Q: The target is a bacterial protein annotated as a predicted Rossmann fold nucleotide-binding protein, possibly one domain of it: MGGGESAPPEDCAAAYRLGQLIAEEGWVLLNGGRPAGIMEASAKGAKDRGGLTIGILPGNSARHASKYIDIPVVTGMGDARNVINVLTSDAVVALPGKGGTISEVALALKNGKKVVLLNFDPGKIFETYRESGLLRNAGSPEEAVKIIRNEFCSGDRGGRPAEVVKK

The starting binder is a nanobody, numbered sequentially rather than by an antibody scheme: QVQLVESGGGLVQVGGSLRLSCVVSGSFSSNNPMGWYRQAPGKRREMVADIPLGGRLLYAGSVKGRFTISRDNAKKTSYLQMNNVKPEDTGVYYCRLYNGRIYWGQGTQVTVSS

Here is the predicted structure of the unmutated complex.
């Protein structure tokens, strides 16, 4: 049972819009690649705008990838593949999720990756990372992209990966 | 060094047909994702049809059943067969190829007249 299967419609709408904006910036969308919830919605959004989509899949076959993934990367690592997503990303956007999402955020922050929480409140567990400037909050996909463009990316924008962390 | 050249655009009457071609010069593999995108006046570029890695065809809802994407790998060519065209199909059509990065053609104009 993977994450994202039962994402609320509003979170999927935000993911779709986020995908569109990532593509419009010329950034690469990187996610878990499965045809479920946040992952499918964000990939569809990016693809609709001609962006590049990369899926880091948990299983051993590309047959299970969302149809909106340009480049399926087969790992066979299950949930452990999230390390690849995090380490490859230049910035991470996390939408509302449970323990799996929280663990991915923690992994990103531990590895010095910049994280935007999009309509997601994990409580106080990451407050020291807000103080260091690694962790920011956004109330909309547009705000999330603005934060990444203006605060996380020091003028290096074209072709760089961005990740939508599933919940 | 990869270049994409679209051809086959022009004027077409409502309900008519048109076939667009995109020839790739330079490096090309049968596994390279290819697609067709269009930009109507005043709008952003949008997907029309796409062949991602693995070959499962994608179509925009507005063109499904009317347009067909295909490729001829020996000729390094992608095709978009446009049937039963409508005024809203008017725009500049761009070929897209992923080969280490995204490449775009210069575009070919399609104008649907009533």
């Amino acid at each position: 049972m993977g994450g994202g299967e039962s994402a609320p419609p509003e979170d999927c709408a935000a993911a779709y819009r986020l995908g569109q904006l990532i593509a419009e910036e010329g950034w690469v969308l990187l996610n878990g690649g499965r045809p479920a919830g946040i992952m499918e919605a964000s990939a569809k959004g990016a693809k609709d705008r001609g962006g590049l989509t990369i899926g880091i899949l948990p299983g051993n076959s590309a047959r299970h990838a969302s149809k909106y993934i340009d480049i399926p990367v087969v790992t066979g690592m299950g949930d452990a593949r999230n390390v690849i997503n995090v380490l490859t990303s230049d910035a991470v956007v996390a939408l509302p999720g449970k323990g799996g999402t929280i663990s991915e955020v923690a992994l990103a922050l531990k590895n010095g990756k910049k994280v935007v929480l999009l309509n997601f409140d994990p409580g106080k567990i990451f407050e020291t990372y807000r103080e260091s400037g690694l962790l920011r909050n956004a109330g909309s996909p547009e705000e999330a992209v603005k934060i990444i463009r203006n605060e996380f990316c020091s003028g290096d924008r074209g072709g760089r990966p961005a990740e939508v962390v599933k919940k | 060094q990869v270049q994409l050249v679209e051809s086959g655009g022009g004027l077409v009457q409502v309900g008519g047909s048109l076939r667009l071609s995109c020839v790739v010069s330079g490096s090309f593999s049968s596994n390279n994702p290819m697609g067709w995108y269009r930009q109507a006046p005043g709008k952003r570029r949008e997907m029309v049809a796409d062949i991602p890695l693995g070959g499962r065809l994608l179509y925009a809802g507005s063109v499904k059943g009317r347009f067909t994407i295909s490729r001829d790998n020996a000729k390094k060519t992608s095709y978009l067969q446009m049937n039963n065209v409508k005024p809203e199909d008017t725009g500049v059509y761009y070929c897209r190829l992923y080969n280490g990065r995204i490449y775009w053609g210069q575009g070919t104009q399609v104008t649907v007249s009533s």

Where do they meet?

A: All structures and binding changes here are computed, not measured in a lab. The site includes the target's helical E24, K47 and D48, loop residues G50 to L52, K67, Y68 and D70, and strand residues I71 and P72. The binder's CDR2 lies near target K47, K67 and P72, its CDR3 near G50 to L52 and D70, and its framework against E24, K47, D48 and G50.

Q: Each mutant is compared with its parent, the best design so far. Would P33L hurt the binder's grip?

A: Yes, it is predicted to weaken binding. Binder P33, in CDR1, only grazes target D70 and I71. The mutant cannot be placed reliably, so its contacts are unknown. Leucine may be too bulky here, or the loop may need proline's rigidity.

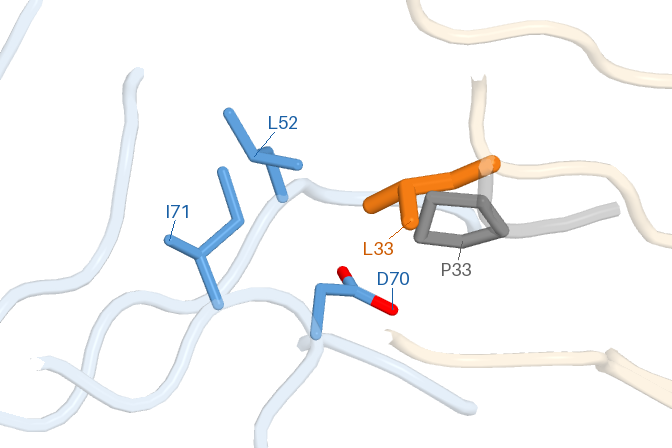
P33L near target L52, D70 and I71, with the old side chain gray, the new one orange and target residues blue. Throughout, dashed lines are the polar contacts of just the one model drawn; the description keeps to bonds found in a majority of the models.

Q: Does L53R gain or lose affinity?

A: Neither; predicted affinity is about the same, and the parent stays. Binder L53, in CDR2, rests against target P72. Arginine gives that up and merely brushes target D70, forming no salt bridge despite their opposite charges.

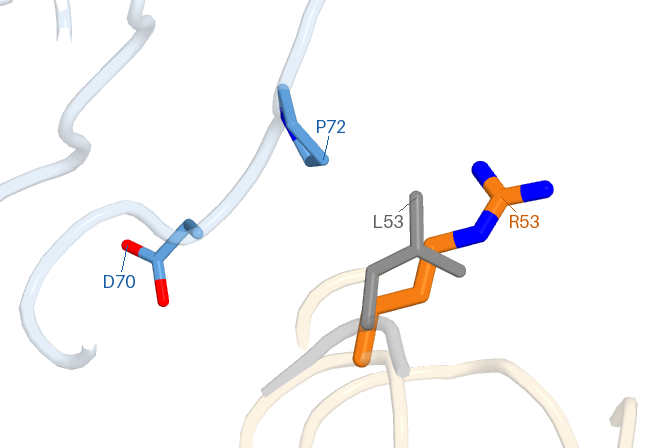
L53R with target D70 and P72.

Q: Would you expect L58Y to loosen the hold?

A: Yes, the modelled hold loosens. Binder L58, in CDR2, nestles against target K47, K67 and Y68, where the lysines' hydrocarbon stems and the aromatic ring suit a nonpolar side chain. Tyrosine yields no dependable pose, perhaps because its larger, rigid ring fits poorly.

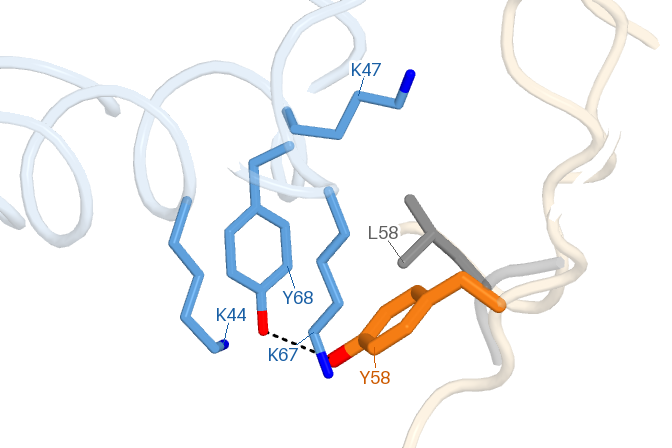
L58Y with target K47, K67 and Y68.

Q: What is the predicted consequence of I102L?

A: Improvement. Binder I102, in CDR3, packs against target L52, whereas leucine only skims G50 and L52. Elsewhere, binder R56 no longer sits close to the like-charged target K67. Less repulsion may help, though the lighter local contact does not explain the gain. I102L is carried forward.

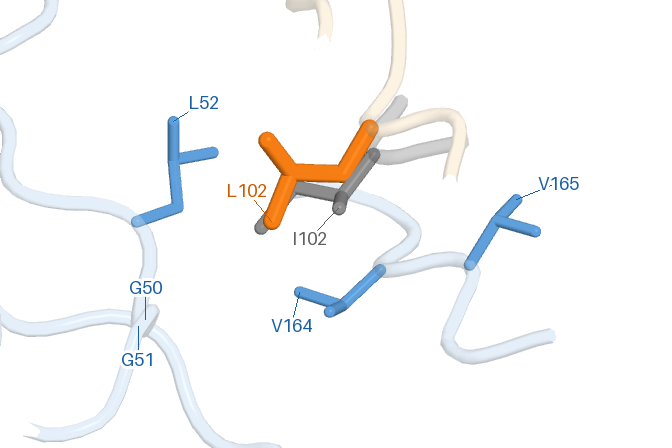
I102L with target G50, G51 and L52.

Q: Would L58K hurt this new parent's grip?

A: Yes, it should weaken binding greatly. In this parent, binder L58 lies against target K67 and Y68, and the mutant has no trustworthy placement. Lysine would bring a positive charge near target K47 and K67, so repulsion plausibly compounds the loss of leucine's fit.

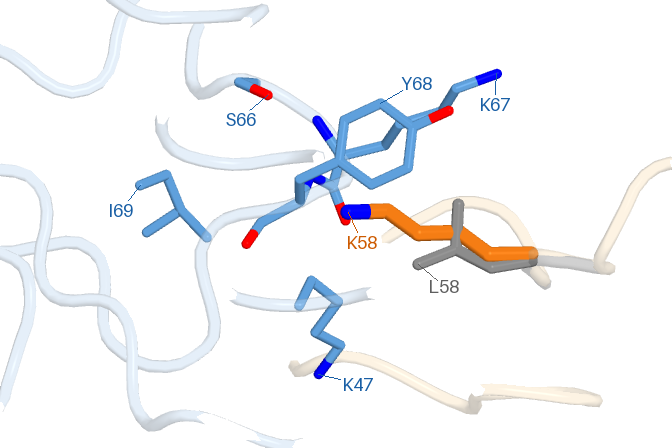
L58K laid onto the parent's pose, with target K47, K67 and Y68.

Q: Does L58F gain or lose affinity?

A: It loses a great deal of predicted affinity. No reliable arrangement replaces leucine's packing with target K67 and Y68. Phenylalanine lacks tyrosine's hydroxyl and also fares badly, which suggests that the ring's size or shape is the trouble.

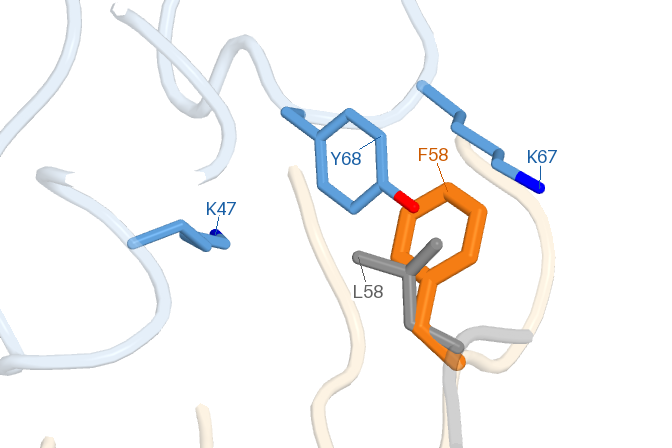
L58F with target K47, K67 and Y68.

Q: Would you expect P52M to loosen the hold?

A: No, it is predicted to tighten it. Binder P52, in CDR2, makes only glancing contact with target K67 and I69, while methionine packs against K47. Its long, flexible, nonpolar side chain probably suits the lysine's stem.

The neighbours adjust too. Binder M47 now leans on target K47, binder R56 hydrogen-bonds to the backbone of target K67, and binder D50 is no longer close to the like-charged target D70, although binder L53 eases off target P72. P52M joins I102L in the parent.

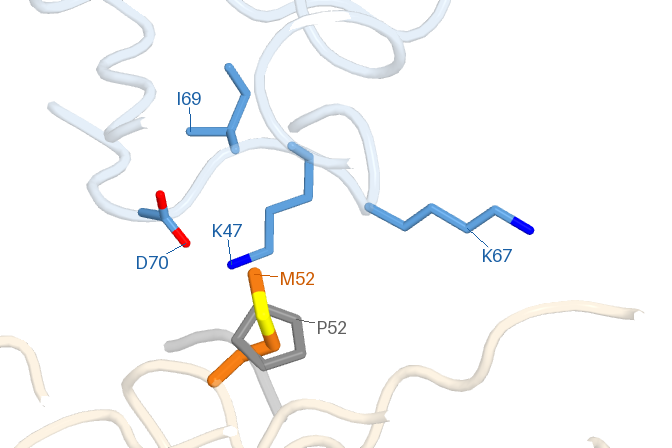
P52M with target K47, K67, I69 and D70.

Q: What is the prediction for L58I?

A: Decline. Isoleucine meets target K47, K67 and Y68, as leucine does. However, binder M47 loses its packing with target K47, binder R56 loses its backbone hydrogen bond, and binder D50 again approaches target D70, while binder L53 regains target P72. Branching nearer the backbone may shift how CDR2 sits.

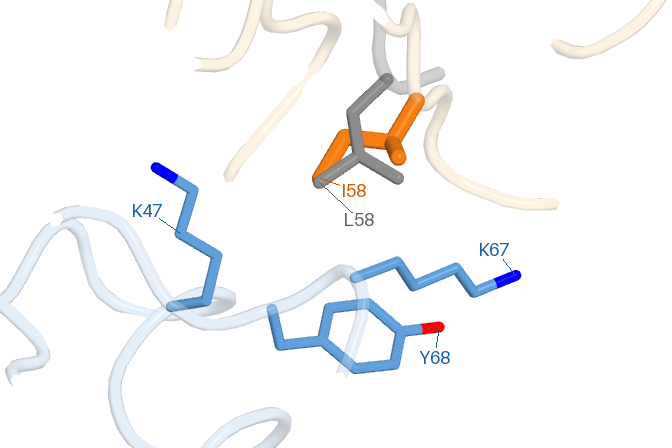
L58I with target K47, K67 and Y68.

Q: Would L53G hurt the binder's grip?

A: Yes, computed binding weakens sharply. In this parent, binder L53 only brushes target D70 and P72, and glycine still brushes D70. Binder R56 loses both its hydrogen bond and its packing with target K67, and binder D50 nears target D70. Since arginine is tolerated here in the starting design, the cost may come from glycine making the loop too flexible.

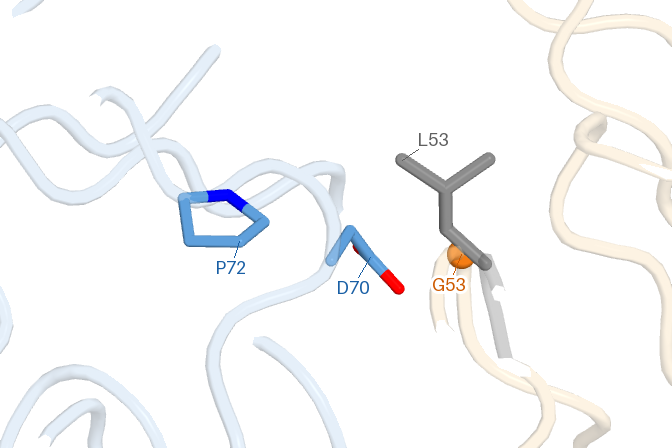
L53G with target D70 and P72.

Q: Does L58V gain or lose affinity against the parent?

A: It is predicted to lose heavily. Leucine spans target K47, K67 and Y68, but valine keeps only K67, and binder D50 moves close to target D70. Valine is a carbon shorter and seems unable to reach across this patch.

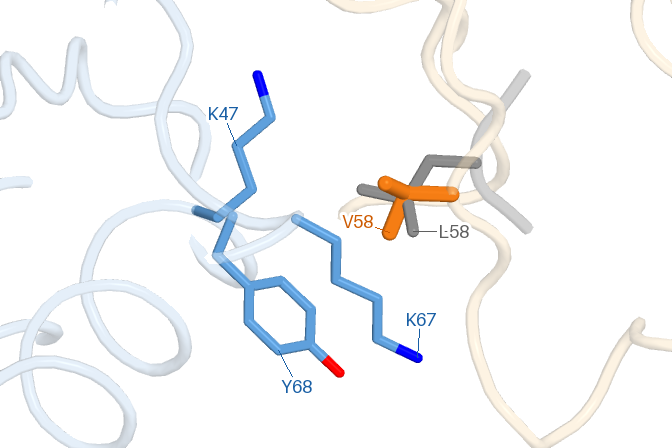
L58V with target K47, K67 and Y68.

Q: Would you expect M52L to loosen the hold?

A: Yes, the predicted hold loosens. Methionine lies against target K47, whereas leucine settles on K67. Binder R56 loses its hydrogen bond and packing with that same K67, though binder L53 recovers target P72. Leucine may lack the reach to cover K47 from here.

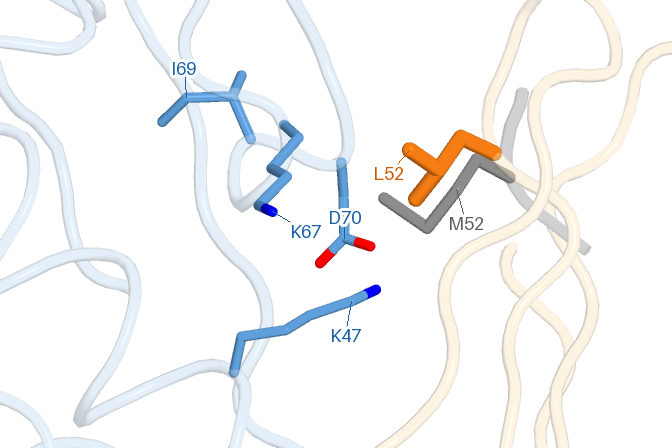
M52L with target K47, K67, I69 and D70.

Q: What is expected of R96Q?

A: Decline, and a large one. Binder R96, in CDR3, forms a salt bridge with target D70 and hydrogen-bonds to the backbone of G50 and G51, despite lying near the positive K47. Glutamine gives no credible pose. Being shorter and neutral, it probably cannot link those loop segments.

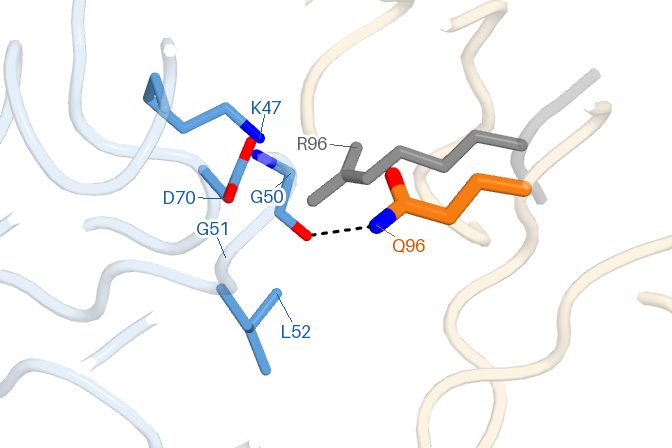
R96Q with target K47, G50, G51 and D70.

Q: Would R96D hurt the grip?

A: Yes, modelled binding is far weaker, again without a reliable placement. Aspartate might relieve repulsion from target K47, but its side chain cannot donate arginine's hydrogen bonds to G50 and G51, and it would repel D70. Both substitutions suggest that arginine's interactions outweigh the cost of its positive neighbour.

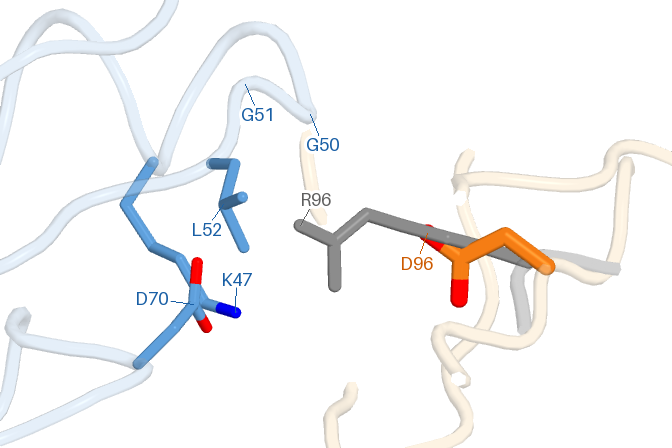
R96D laid onto the parent's pose, with target K47, G50, G51 and D70.

Q: Does Y98A gain or lose affinity?

A: It gains predicted affinity. Binder Y98, in CDR3, rests on target L52 and I71. Alanine sits against target D70 instead, and binder P33 now packs there too. Removing the ring may let both loops settle closer.

There are apparent costs: binder R44 comes off target R49, binder M47 comes off target K47, binder R56 loses its hydrogen bond, and binder D50 nears target D70. The contacts therefore explain the gain only in part. Y98A is kept alongside P52M and I102L.

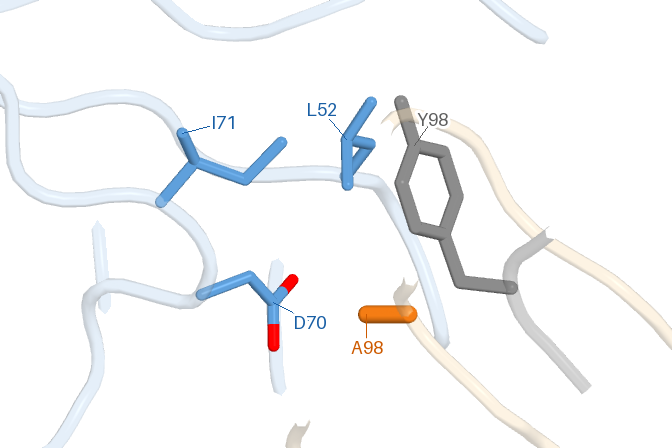
Y98A with target L52, D70 and I71.

Q: Would you expect M52K to loosen the hold?

A: Yes, it should loosen greatly. Methionine packs against target K47, and the lysine mutant cannot be positioned with confidence. Lysine is also long and flexible, so the likely problem is its positive charge near target K47 and K67.

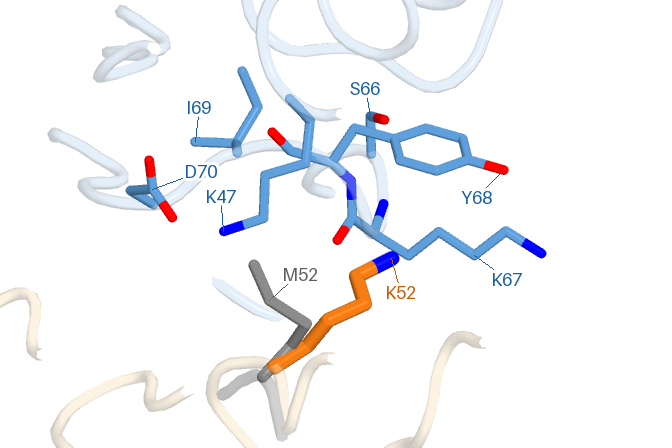
M52K laid onto the parent's pose, with target K47, K67, I69 and D70.

Q: And a verdict on the predicted effect of M52L, now that the parent carries Y98A?

A: Decline, this time a steep one. Leucine again trades target K47 for K67, and binder L58 also loses its packing with K47. Seeing the same switch in two parents supports the inference that covering K47 is what makes methionine useful.

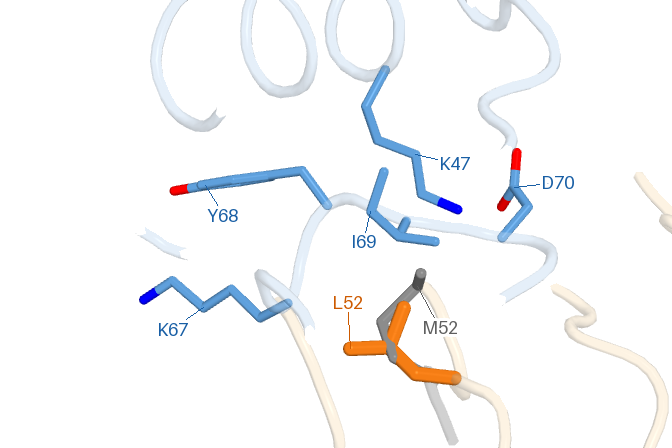
M52L in the parent carrying Y98A, with target K47, K67 and Y68.

Q: Which design is best overall?

A: P52M/Y98A/I102L, which has a confidently modelled interface and is predicted to bind far better than the start: QVQLVESGGGLVQVGGSLRLSCVVSGSFSSNNPMGWYRQAPGKRREMVADIMLGGRLLYAGSVKGRFTISRDNAKKTSYLQMNNVKPEDTGVYYCRLANGRLYWGQGTQVTVSS

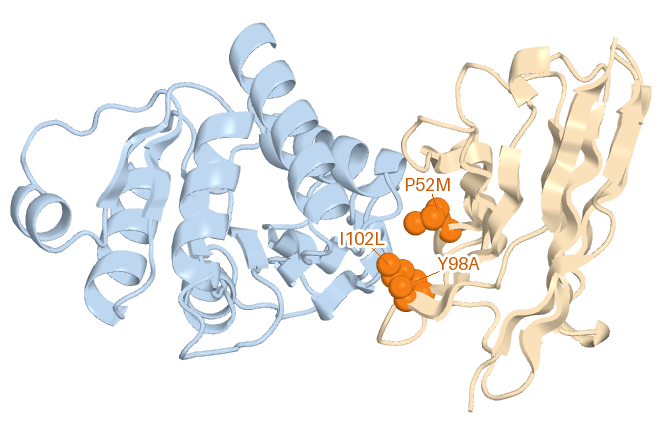
The final complex, with the target pale blue, the binder pale orange and the side chains changed by P52M/Y98A/I102L as orange spheres.

Q: What does this target want from a binder?

A: The predictions favor surrounding target K47. Binder D50 pairs with its charge, Y37 hydrogen-bonds to its backbone, and M52 and L58 pack against it. Binder position 52 does best with long, uncharged methionine, ahead of proline, leucine and lysine. Position 58 favors leucine, which also reaches target K67 and Y68; aromatic rings, beta-branched side chains and lysine all do worse.

In CDR3, they favor arginine at 96 to link target D70 with the backbone of G50 and G51, small alanine over tyrosine at 98, and leucine over isoleucine at 102, against target L52. The framework contributes too, though no edit tests it: binder R44 pairs with target E24, binder M47 meets target D48, and binder Y37 and W104 rest on target G50.

The predictions argue against putting positive charge at binder 52 or 58, replacing R96 with a shorter neutral or acidic residue, and using leucine at 33 or glycine at 53, where even light contact does not make a position safe to change.